Mutating a helical minibinder against a probable UbiX-like flavin prenyltransferase

Target sequence: MRLVIGISGASGVVLGYHMLKVLRFFPECETHLVISEGAKLTFGLETDLKIEDVEKLADFVYSNTNLAASISSGSFKTDGMIVIPCSMKTLSGIATGYAENLLIRAADVCLKENRKVVLVPREMPFGKLHIRNMKEASDLGCVIIPPLLTFYNNPQTIEEQINHIIGKILMQFGLEHEKFKAWEGTKDD

Starting binder sequence: NPELERRREELWQMMKGVRRRRYDNRMSGINDDAARAEAAALAAELQRLITEYEQVQARIAAQ

Predicted starting complex, target first:
């Protein structure tokens, strides 16, 4: 399995870091990473992580300015893309087909090739234009998974909240692991 | 167990290296018998590494 991982400039870039860490539990999954400049800035604001330490977790790393990269071409087969977090700027580019950078171009390629694209939009509050863009992205075939807190699985740590969100996303690609299981509900309810 | 975790990291680095060689072989555009033999050898090595990685992961989970 080959997945494109986009990390864009929204609060919660740590979700992208944890996604890369979790994907290493799936040795069949080859990761192709693009980090936007806004995301690199946000990593410095929100975390003590060095960008090179995030990049080491992926199999391949691409500059967001490299529109000649393999993932910009439909002939380079992938199984889809995850944008985590998805900034409102990146969402707008995907929703309108304005592929100004590699991250948005890779999403555009996945959509036209009928490959799954999962967007993890982070913004609070959502404005009317953000909601409209999410609808447009959904109409194009994107799956919209906001990074929502859940409590019905009795989380004790922030890491458990993050793992639940990541588990929900991984289910979209048929990737399941006991450590990262999404809540399936109660049988008798 | 630090030794199992170190071995898992080594295997992941080896898989990453094999994936790079597979990519470079594909992007060369060369498709003679030698290139096809190398592609088959790299695919087999990657599968062997994946199997060993899964075994190490199962041992770590059993701790």
């Amino acid at each position: 399995m080959r997945l494109v991982i986009g990390i864009s400039g929204a609060s919660g870039v740590v979700l992208g870091y944890h996604m890369l860490k979790v994907l290493r539990f799936f040795p069949e999954c080859e990761t192709h990473l693009v980090i936007s400049e806004g995301a690199k800035l946000t990593f410095g604001l929100e975390t003590d992580l060095k960008i090179e330490d995030v990049e080491k977790l992926a199999d391949f790393v691409y500059s967001n300015t490299n529109l000649a990269a393999s993932i910009s071409s439909g002939s380079f087969k992938t199984d889809g893309m995850i944008v985590i977090p998805c900034s409102m700027k990146t969402l707008s580019g995907i929703a309108t087909g304005y592929a100004e950078n590699l991250l948005i171009r890779a999403a555009d390629v996945c959509l036209k090739e009928n490959r799954k694209v999962v967007l993890v939009p982070r913004e609070m509050p959502f404005g009317k234009l953000h909601i409209r863009n999410m609808k447009e992205a959904s109409d194009l075939g994107c799956v919209i998974i906001p990074p929502l807190l859940t409590f019905y699985n009795n989380p004790q740590t922030i890491e458990e909240q993050i793992n639940h969100i990541i588990g929900k996303i991984l289910m979209q690609f048929g990737l399941e692991h006991e450590k990262f299981k999404a809540w399936e509900g109660t049988k008798d309810d | 167990n630090p030794e199992l975790e170190r071995r898992r990291e080594e295997l992941w680095q080896m898989m990453k290296g094999v994936r790079r060689r597979r990519y470079d072989n594909r992007m060369s555009g060369i498709n003679d018998d030698a290139a096809r033999a190398e592609a088959a050898a790299l695919a087999a090595e990657l599968q062997r590494l994946i199997t060993e990685y899964e075994q190490v992961q199962a041992r770590i989970a059993a701790q």

The target was a probable UbiX-like flavin prenyltransferase from bacteria, and the binder had 63 residues. The site on the target combined charged side chains, including Arg24, Glu30 and Asp59, with the nonpolar rings of Phe25, Pro27, Phe60 and Phe76. The binder's first helix lay across this surface from Glu9 to Arg26, while its second helix met the target around Phe25 and Pro27. Every structure and every effect on binding described here was predicted by computation, and none was measured.

The first variant carried Y23W and was predicted to bind worse than the starting design. Tyr23, in the binder's first helix, had rested against the target's Phe60, Ser70 and Phe76, and tryptophan reached the same residues. The contacts alone did not explain the loss, although the larger double ring may have fitted less comfortably.

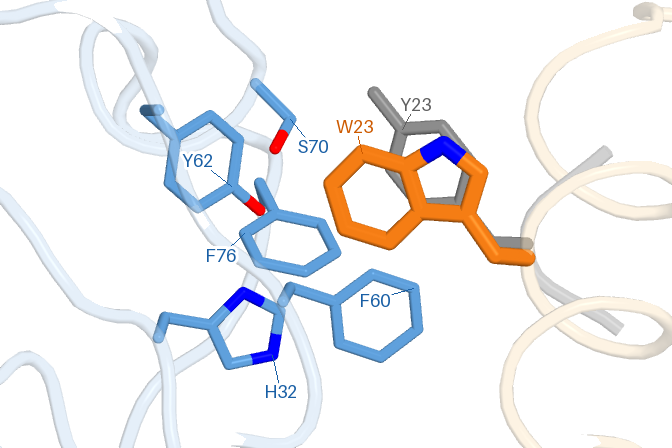
Y23W is shown with the old side chain in gray, the new one in orange and target residues, including Phe60, Ser70 and Phe76, in blue. Each close-up shows one of several predicted models, with close polar atoms joined by dashes; some don't hold up in repeat predictions, and the text doesn't count them.

With Y23I, predicted binding was greatly reduced. The binder could no longer be placed reliably on the target, so no new contacts could be assigned. Isoleucine is hydrophobic but branches close to the backbone, and it probably could not replace the flat face that tyrosine had offered to the target's Phe60 and Phe76.

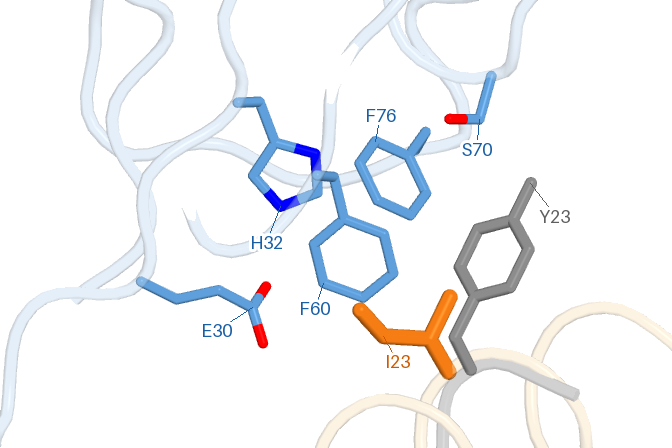
Y23I is overlaid on the earlier design's pose, beside target Phe60, Ser70 and Phe76.

The mutation E9Q made the modelled interaction much weaker. Glu9, early in the binder's first helix, had formed a salt bridge with the target's Arg24. Glutamine kept a hydrogen bond to that arginine, but the binder shifted on the site. Because the two side chains are nearly the same size, the result suggested that the negative charge mattered.

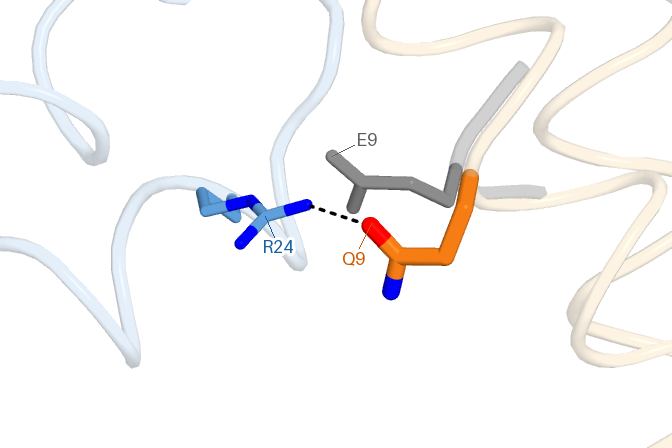
E9Q is shown with target Arg24.

The M15I variant scored far below the starting design. The binder's Met15, midway along the first helix, had lain against the target's Pro27, and with isoleucine the position of the binder became uncertain. A long, flexible methionine may settle against the proline ring in a way that a shorter, branched side chain cannot.

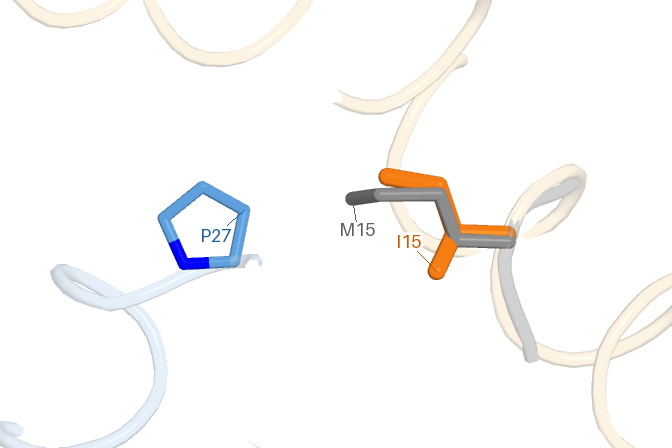
M15I is superimposed on the earlier design's pose, next to target Pro27.

A variant with R19Q was predicted to bind far more weakly. From the first helix, the binder's Arg19 had formed salt bridges with the target's Glu30 and Asp59, donated a hydrogen bond to the backbone of Pro27, and pressed against Glu30 and Phe60. Glutamine gave no dependable model of the complex. It can donate hydrogen bonds, but it lacks the charge and reach that seemed to suit this acidic patch.

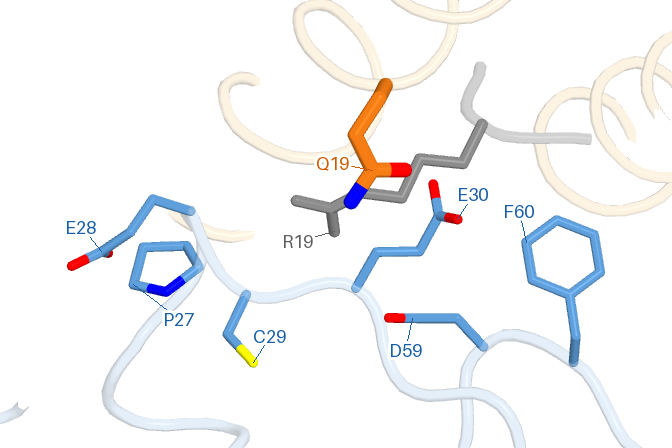
R19Q is shown among target Pro27, Glu30, Asp59 and Phe60.

R19H greatly reduced predicted binding as well, and left the binding arrangement unresolved. Histidine is shorter than arginine and mostly uncharged at neutral pH, so it was probably unable to bridge the target's Glu30 and Asp59.

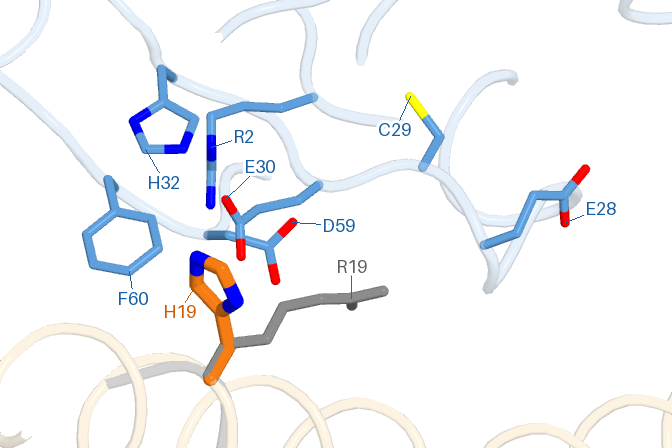
R19H is laid onto the earlier design's pose, near target Glu30, Asp59 and Phe60.

With R19L, the modelled interaction became much weaker, and no trustworthy placement emerged. Leucine could in principle mimic the nonpolar stem of arginine, but it has nothing to offer a carboxylate or a backbone carbonyl.

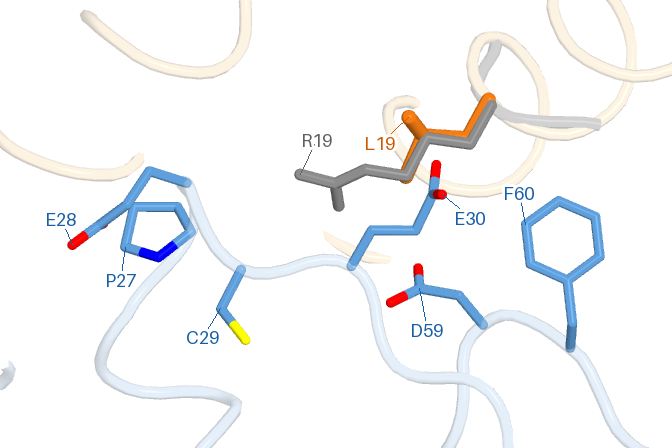
R19L is overlaid on the earlier design's pose, with target Pro27, Glu30, Asp59 and Phe60.

The R19V variant also scored far below the starting design and could not be positioned with confidence. Valine presumably suffered from the same missing charge and hydrogen bonding as leucine, with even less reach.

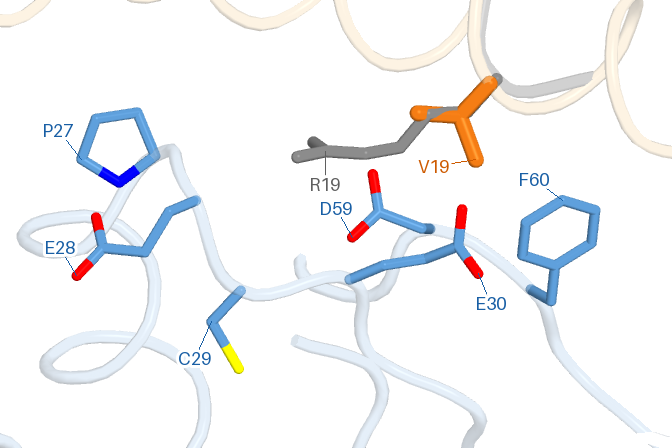
R19V is superimposed on the earlier design's pose, facing target Pro27, Glu30, Asp59 and Phe60.

The W12E variant was predicted to bind far worse. Trp12, in the binder's first helix, had leaned against the target's Arg24, and glutamate formed a salt bridge with that residue instead. However, the binder moved, its Lys16 lost its packing against target Asp59, and its Gln57 lost a hydrogen bond to the backbone of target Phe25. The broad indole ring apparently seated the helix in a way that an added charge pair could not.

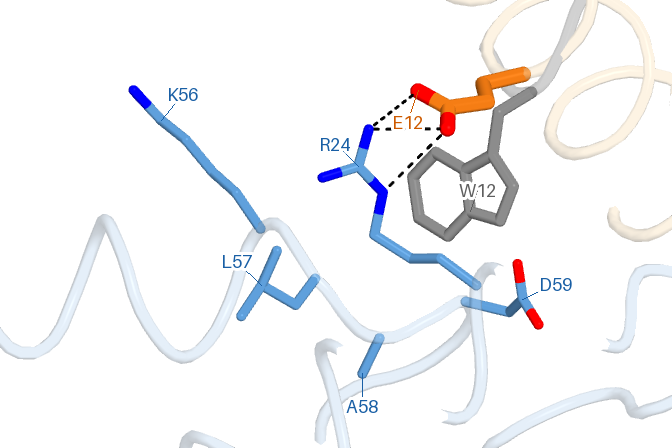
W12E is shown with target Arg24, Lys56, Leu57, Ala58 and Asp59.

With Y23H, predicted binding was improved, and this variant replaced the starting design as the best design so far. The binder's His23 stayed against the target's Phe60 and Phe76 but gave up the contact with Ser70. Binder Lys16 also lost a hydrogen bond to the backbone of target Lys56, so the contacts offered no direct reason for the gain. Taken with the tryptophan and isoleucine variants, the result suggested that this position suited a flat ring, preferably a compact one.

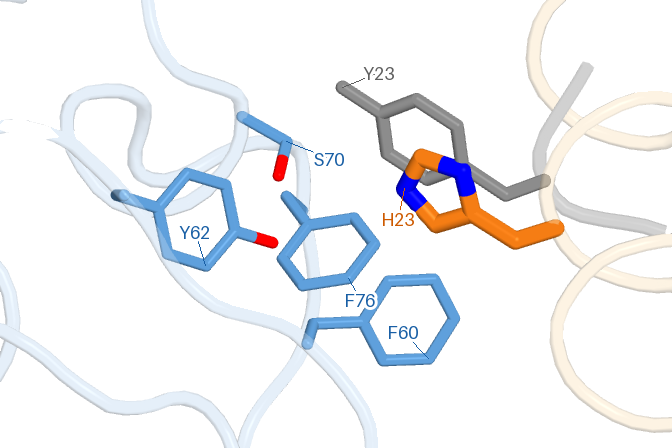
Y23H is shown beside target Phe60, Tyr62, Ser70 and Phe76.

Adding E9R to the Y23H design made the modelled interaction much weaker. The salt bridge to the target's Arg24 disappeared, and the binder's new Arg9 found no lasting partner, perhaps because the like charges repelled. As with E9Q, the likely cause was the loss of an acid at this position.

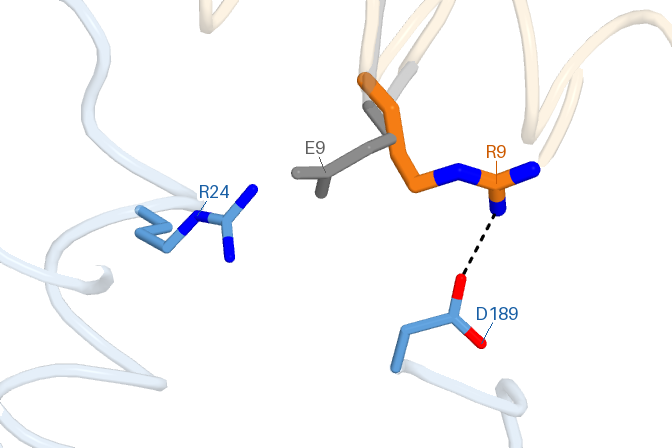
E9R is shown with target Arg24 and Asp189.

R19Q, now combined with Y23H, scored far below the best design so far. In that design the binder's Arg19 still had its salt bridge to target Asp59 and its hydrogen bond to the backbone of target Pro27. Glutamine again left the complex poorly defined, which suggested that the histidine had not eased the need for arginine.

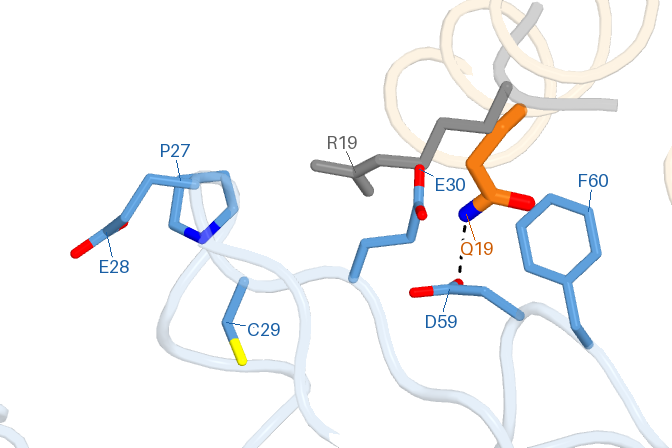
R19Q is shown near target Pro27, Glu30, Asp59 and Phe60.

The mutation K16Q sharply reduced predicted binding. Lys16, a helical turn from Arg19 in the binder, had hydrogen-bonded to the backbone of the target's Ala58 and lain along Asp59. The variant had no reliable bound arrangement to inspect, but a positive amine plausibly suited this acidic neighborhood better than a neutral amide did.

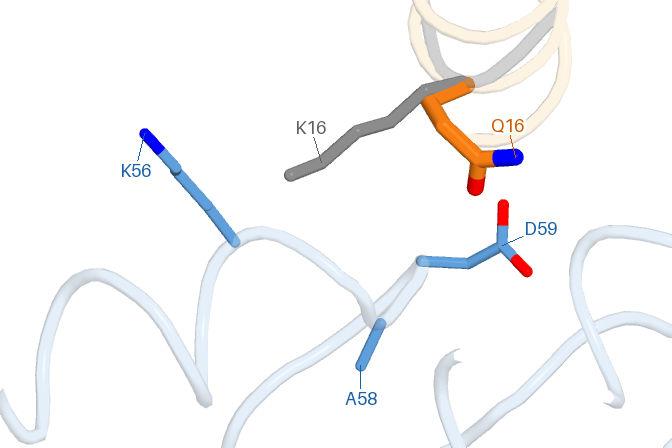
K16Q is laid onto the earlier design's pose, beside target Lys56, Ala58 and Asp59.

When R19L was made in the Y23H design, the variant was predicted to bind far more weakly. Its placement was uncertain, as it had been before, consistent with a need for the polar links from arginine to the target's Pro27 and Asp59.

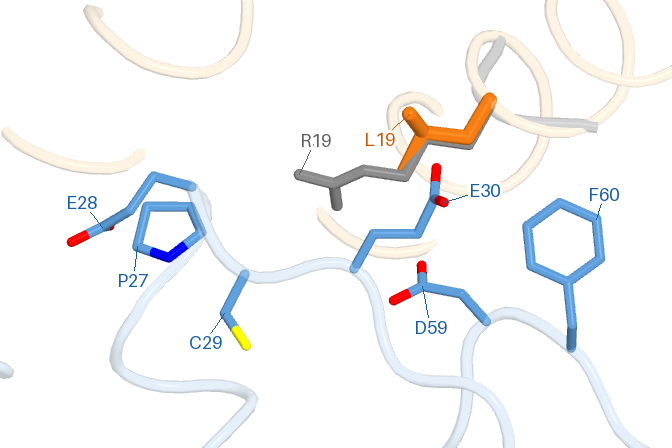
R19L is superimposed on the earlier design's pose, among target Pro27, Glu30, Asp59 and Phe60.

When R26E was made in the same design, the variant was predicted to bind more tightly. The binder's Arg26, near the end of the first helix, had originally hydrogen-bonded to the backbone of target Ser75, but in the Y23H design it sat close to the target's Arg2. Glutamate turned this meeting of like charges into a salt bridge, which probably explained the gain. Binder His23 also acquired a hydrogen bond to target Ser70, while binder Arg22 paired with target Glu30 and came near target Arg2. The variant became the best design so far, and both Y23H and R26E were carried forward.

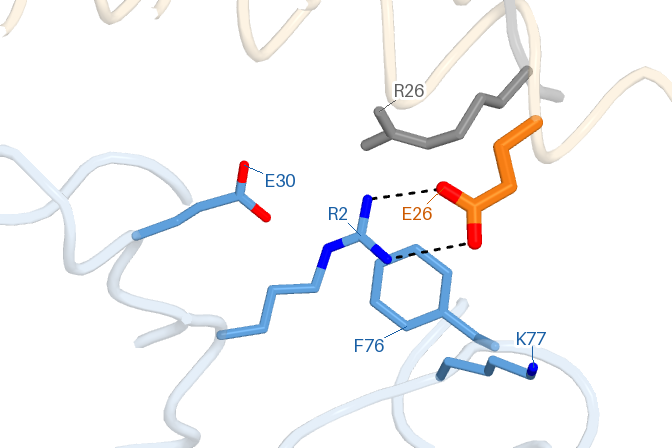
R26E is shown with target Arg2, Glu30, Phe76 and Lys77.

R8T left predicted binding essentially unchanged and was not kept. Arg8, early in the binder's first helix, had only grazed the target's Phe25, and threonine made no persistent contact. There seemed to have been little to lose at this edge of the interface.

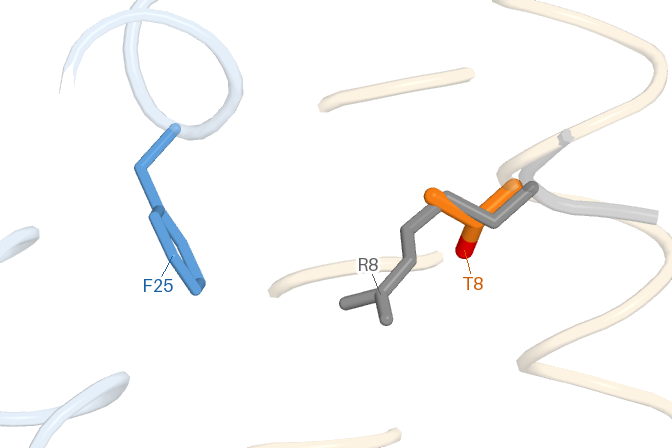
R8T is shown with target Phe25.

The R22M variant scored about level with the best design so far and was also set aside. Arg22, in the binder's first helix, had formed a salt bridge with the target's Glu30 while lying near the target's positive Arg2, whereas methionine engaged neither consistently. The lost attraction and the relieved repulsion may have roughly cancelled.

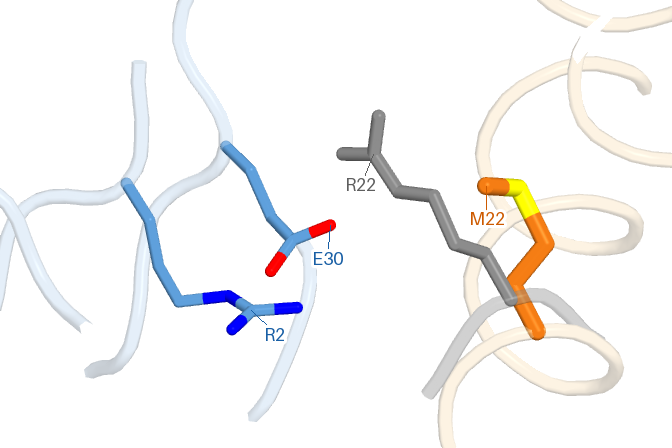
R22M is shown beside target Arg2 and Glu30.

Introducing R19L alongside Y23H and R26E made the modelled interaction much weaker. This time the contacts could be read, and leucine still touched the target's Glu30, Asp59 and Phe60. The salt bridges and the hydrogen bond to the backbone of target Pro27 were gone, as was the hydrogen bond from binder Gln57 to target Phe25. Packing alone therefore appeared insufficient at this position.

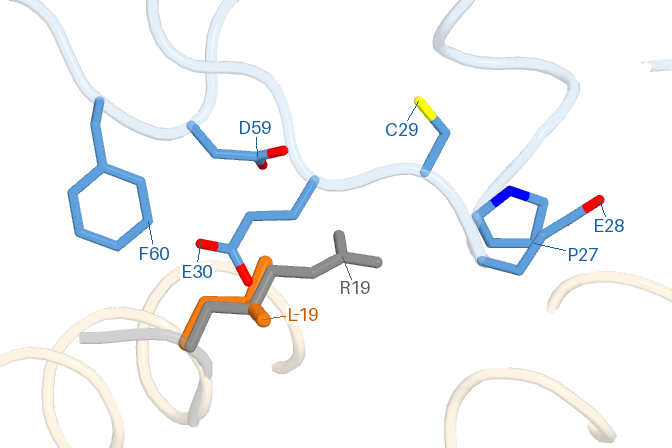
R19L is shown against target Pro27, Glu30, Asp59 and Phe60.

The best design overall carried Y23H and R26E. It was predicted to bind better than the starting design, and its interface was modelled with confidence.

Final binder sequence: NPELERRREELWQMMKGVRRRRHDNEMSGINDDAARAEAAALAAELQRLITEYEQVQARIAAQ

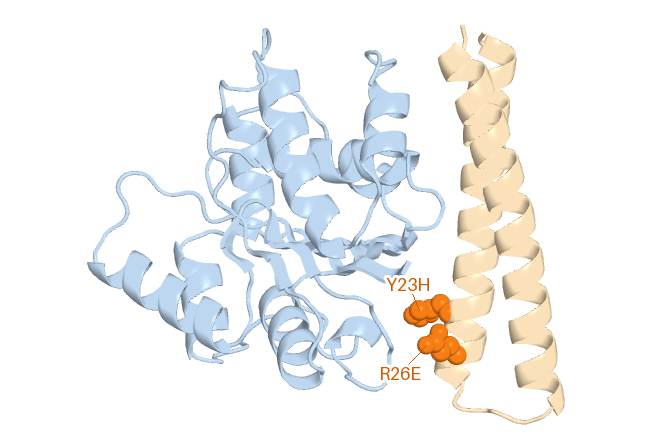
The whole final complex is shown with the target in pale blue, the binder in pale orange and the side chains changed by Y23H and R26E as orange spheres.

The predictions favored a first helix whose charges complemented those of the target. On the binder, this meant Glu9 opposite target Arg24, Glu26 opposite target Arg2, Lys16 beside target Ala58 and Asp59, and Arg19 reaching target Glu30 and Asp59. They also favored particular shapes: a broad tryptophan at binder position 12 against target Arg24 and Leu57 to Asp59, a flexible methionine at 15 against target Pro27, and a compact, polar ring at 23 against target Phe60, Ser70 and Phe76. The binder's Met27, Ile50, Tyr53, Glu54 and Gln57 also touched the target in the final model, but their importance was not tested.

Binder positions 8 and 22 each tolerated the mutation tried there. The changes to avoid, according to the predictions, were removing the charge at 9, 16 or 19, placing a positive charge at 9 or 26, trading the ring at 12 for an acid, putting isoleucine at 15 or 23, and enlarging the ring at 23.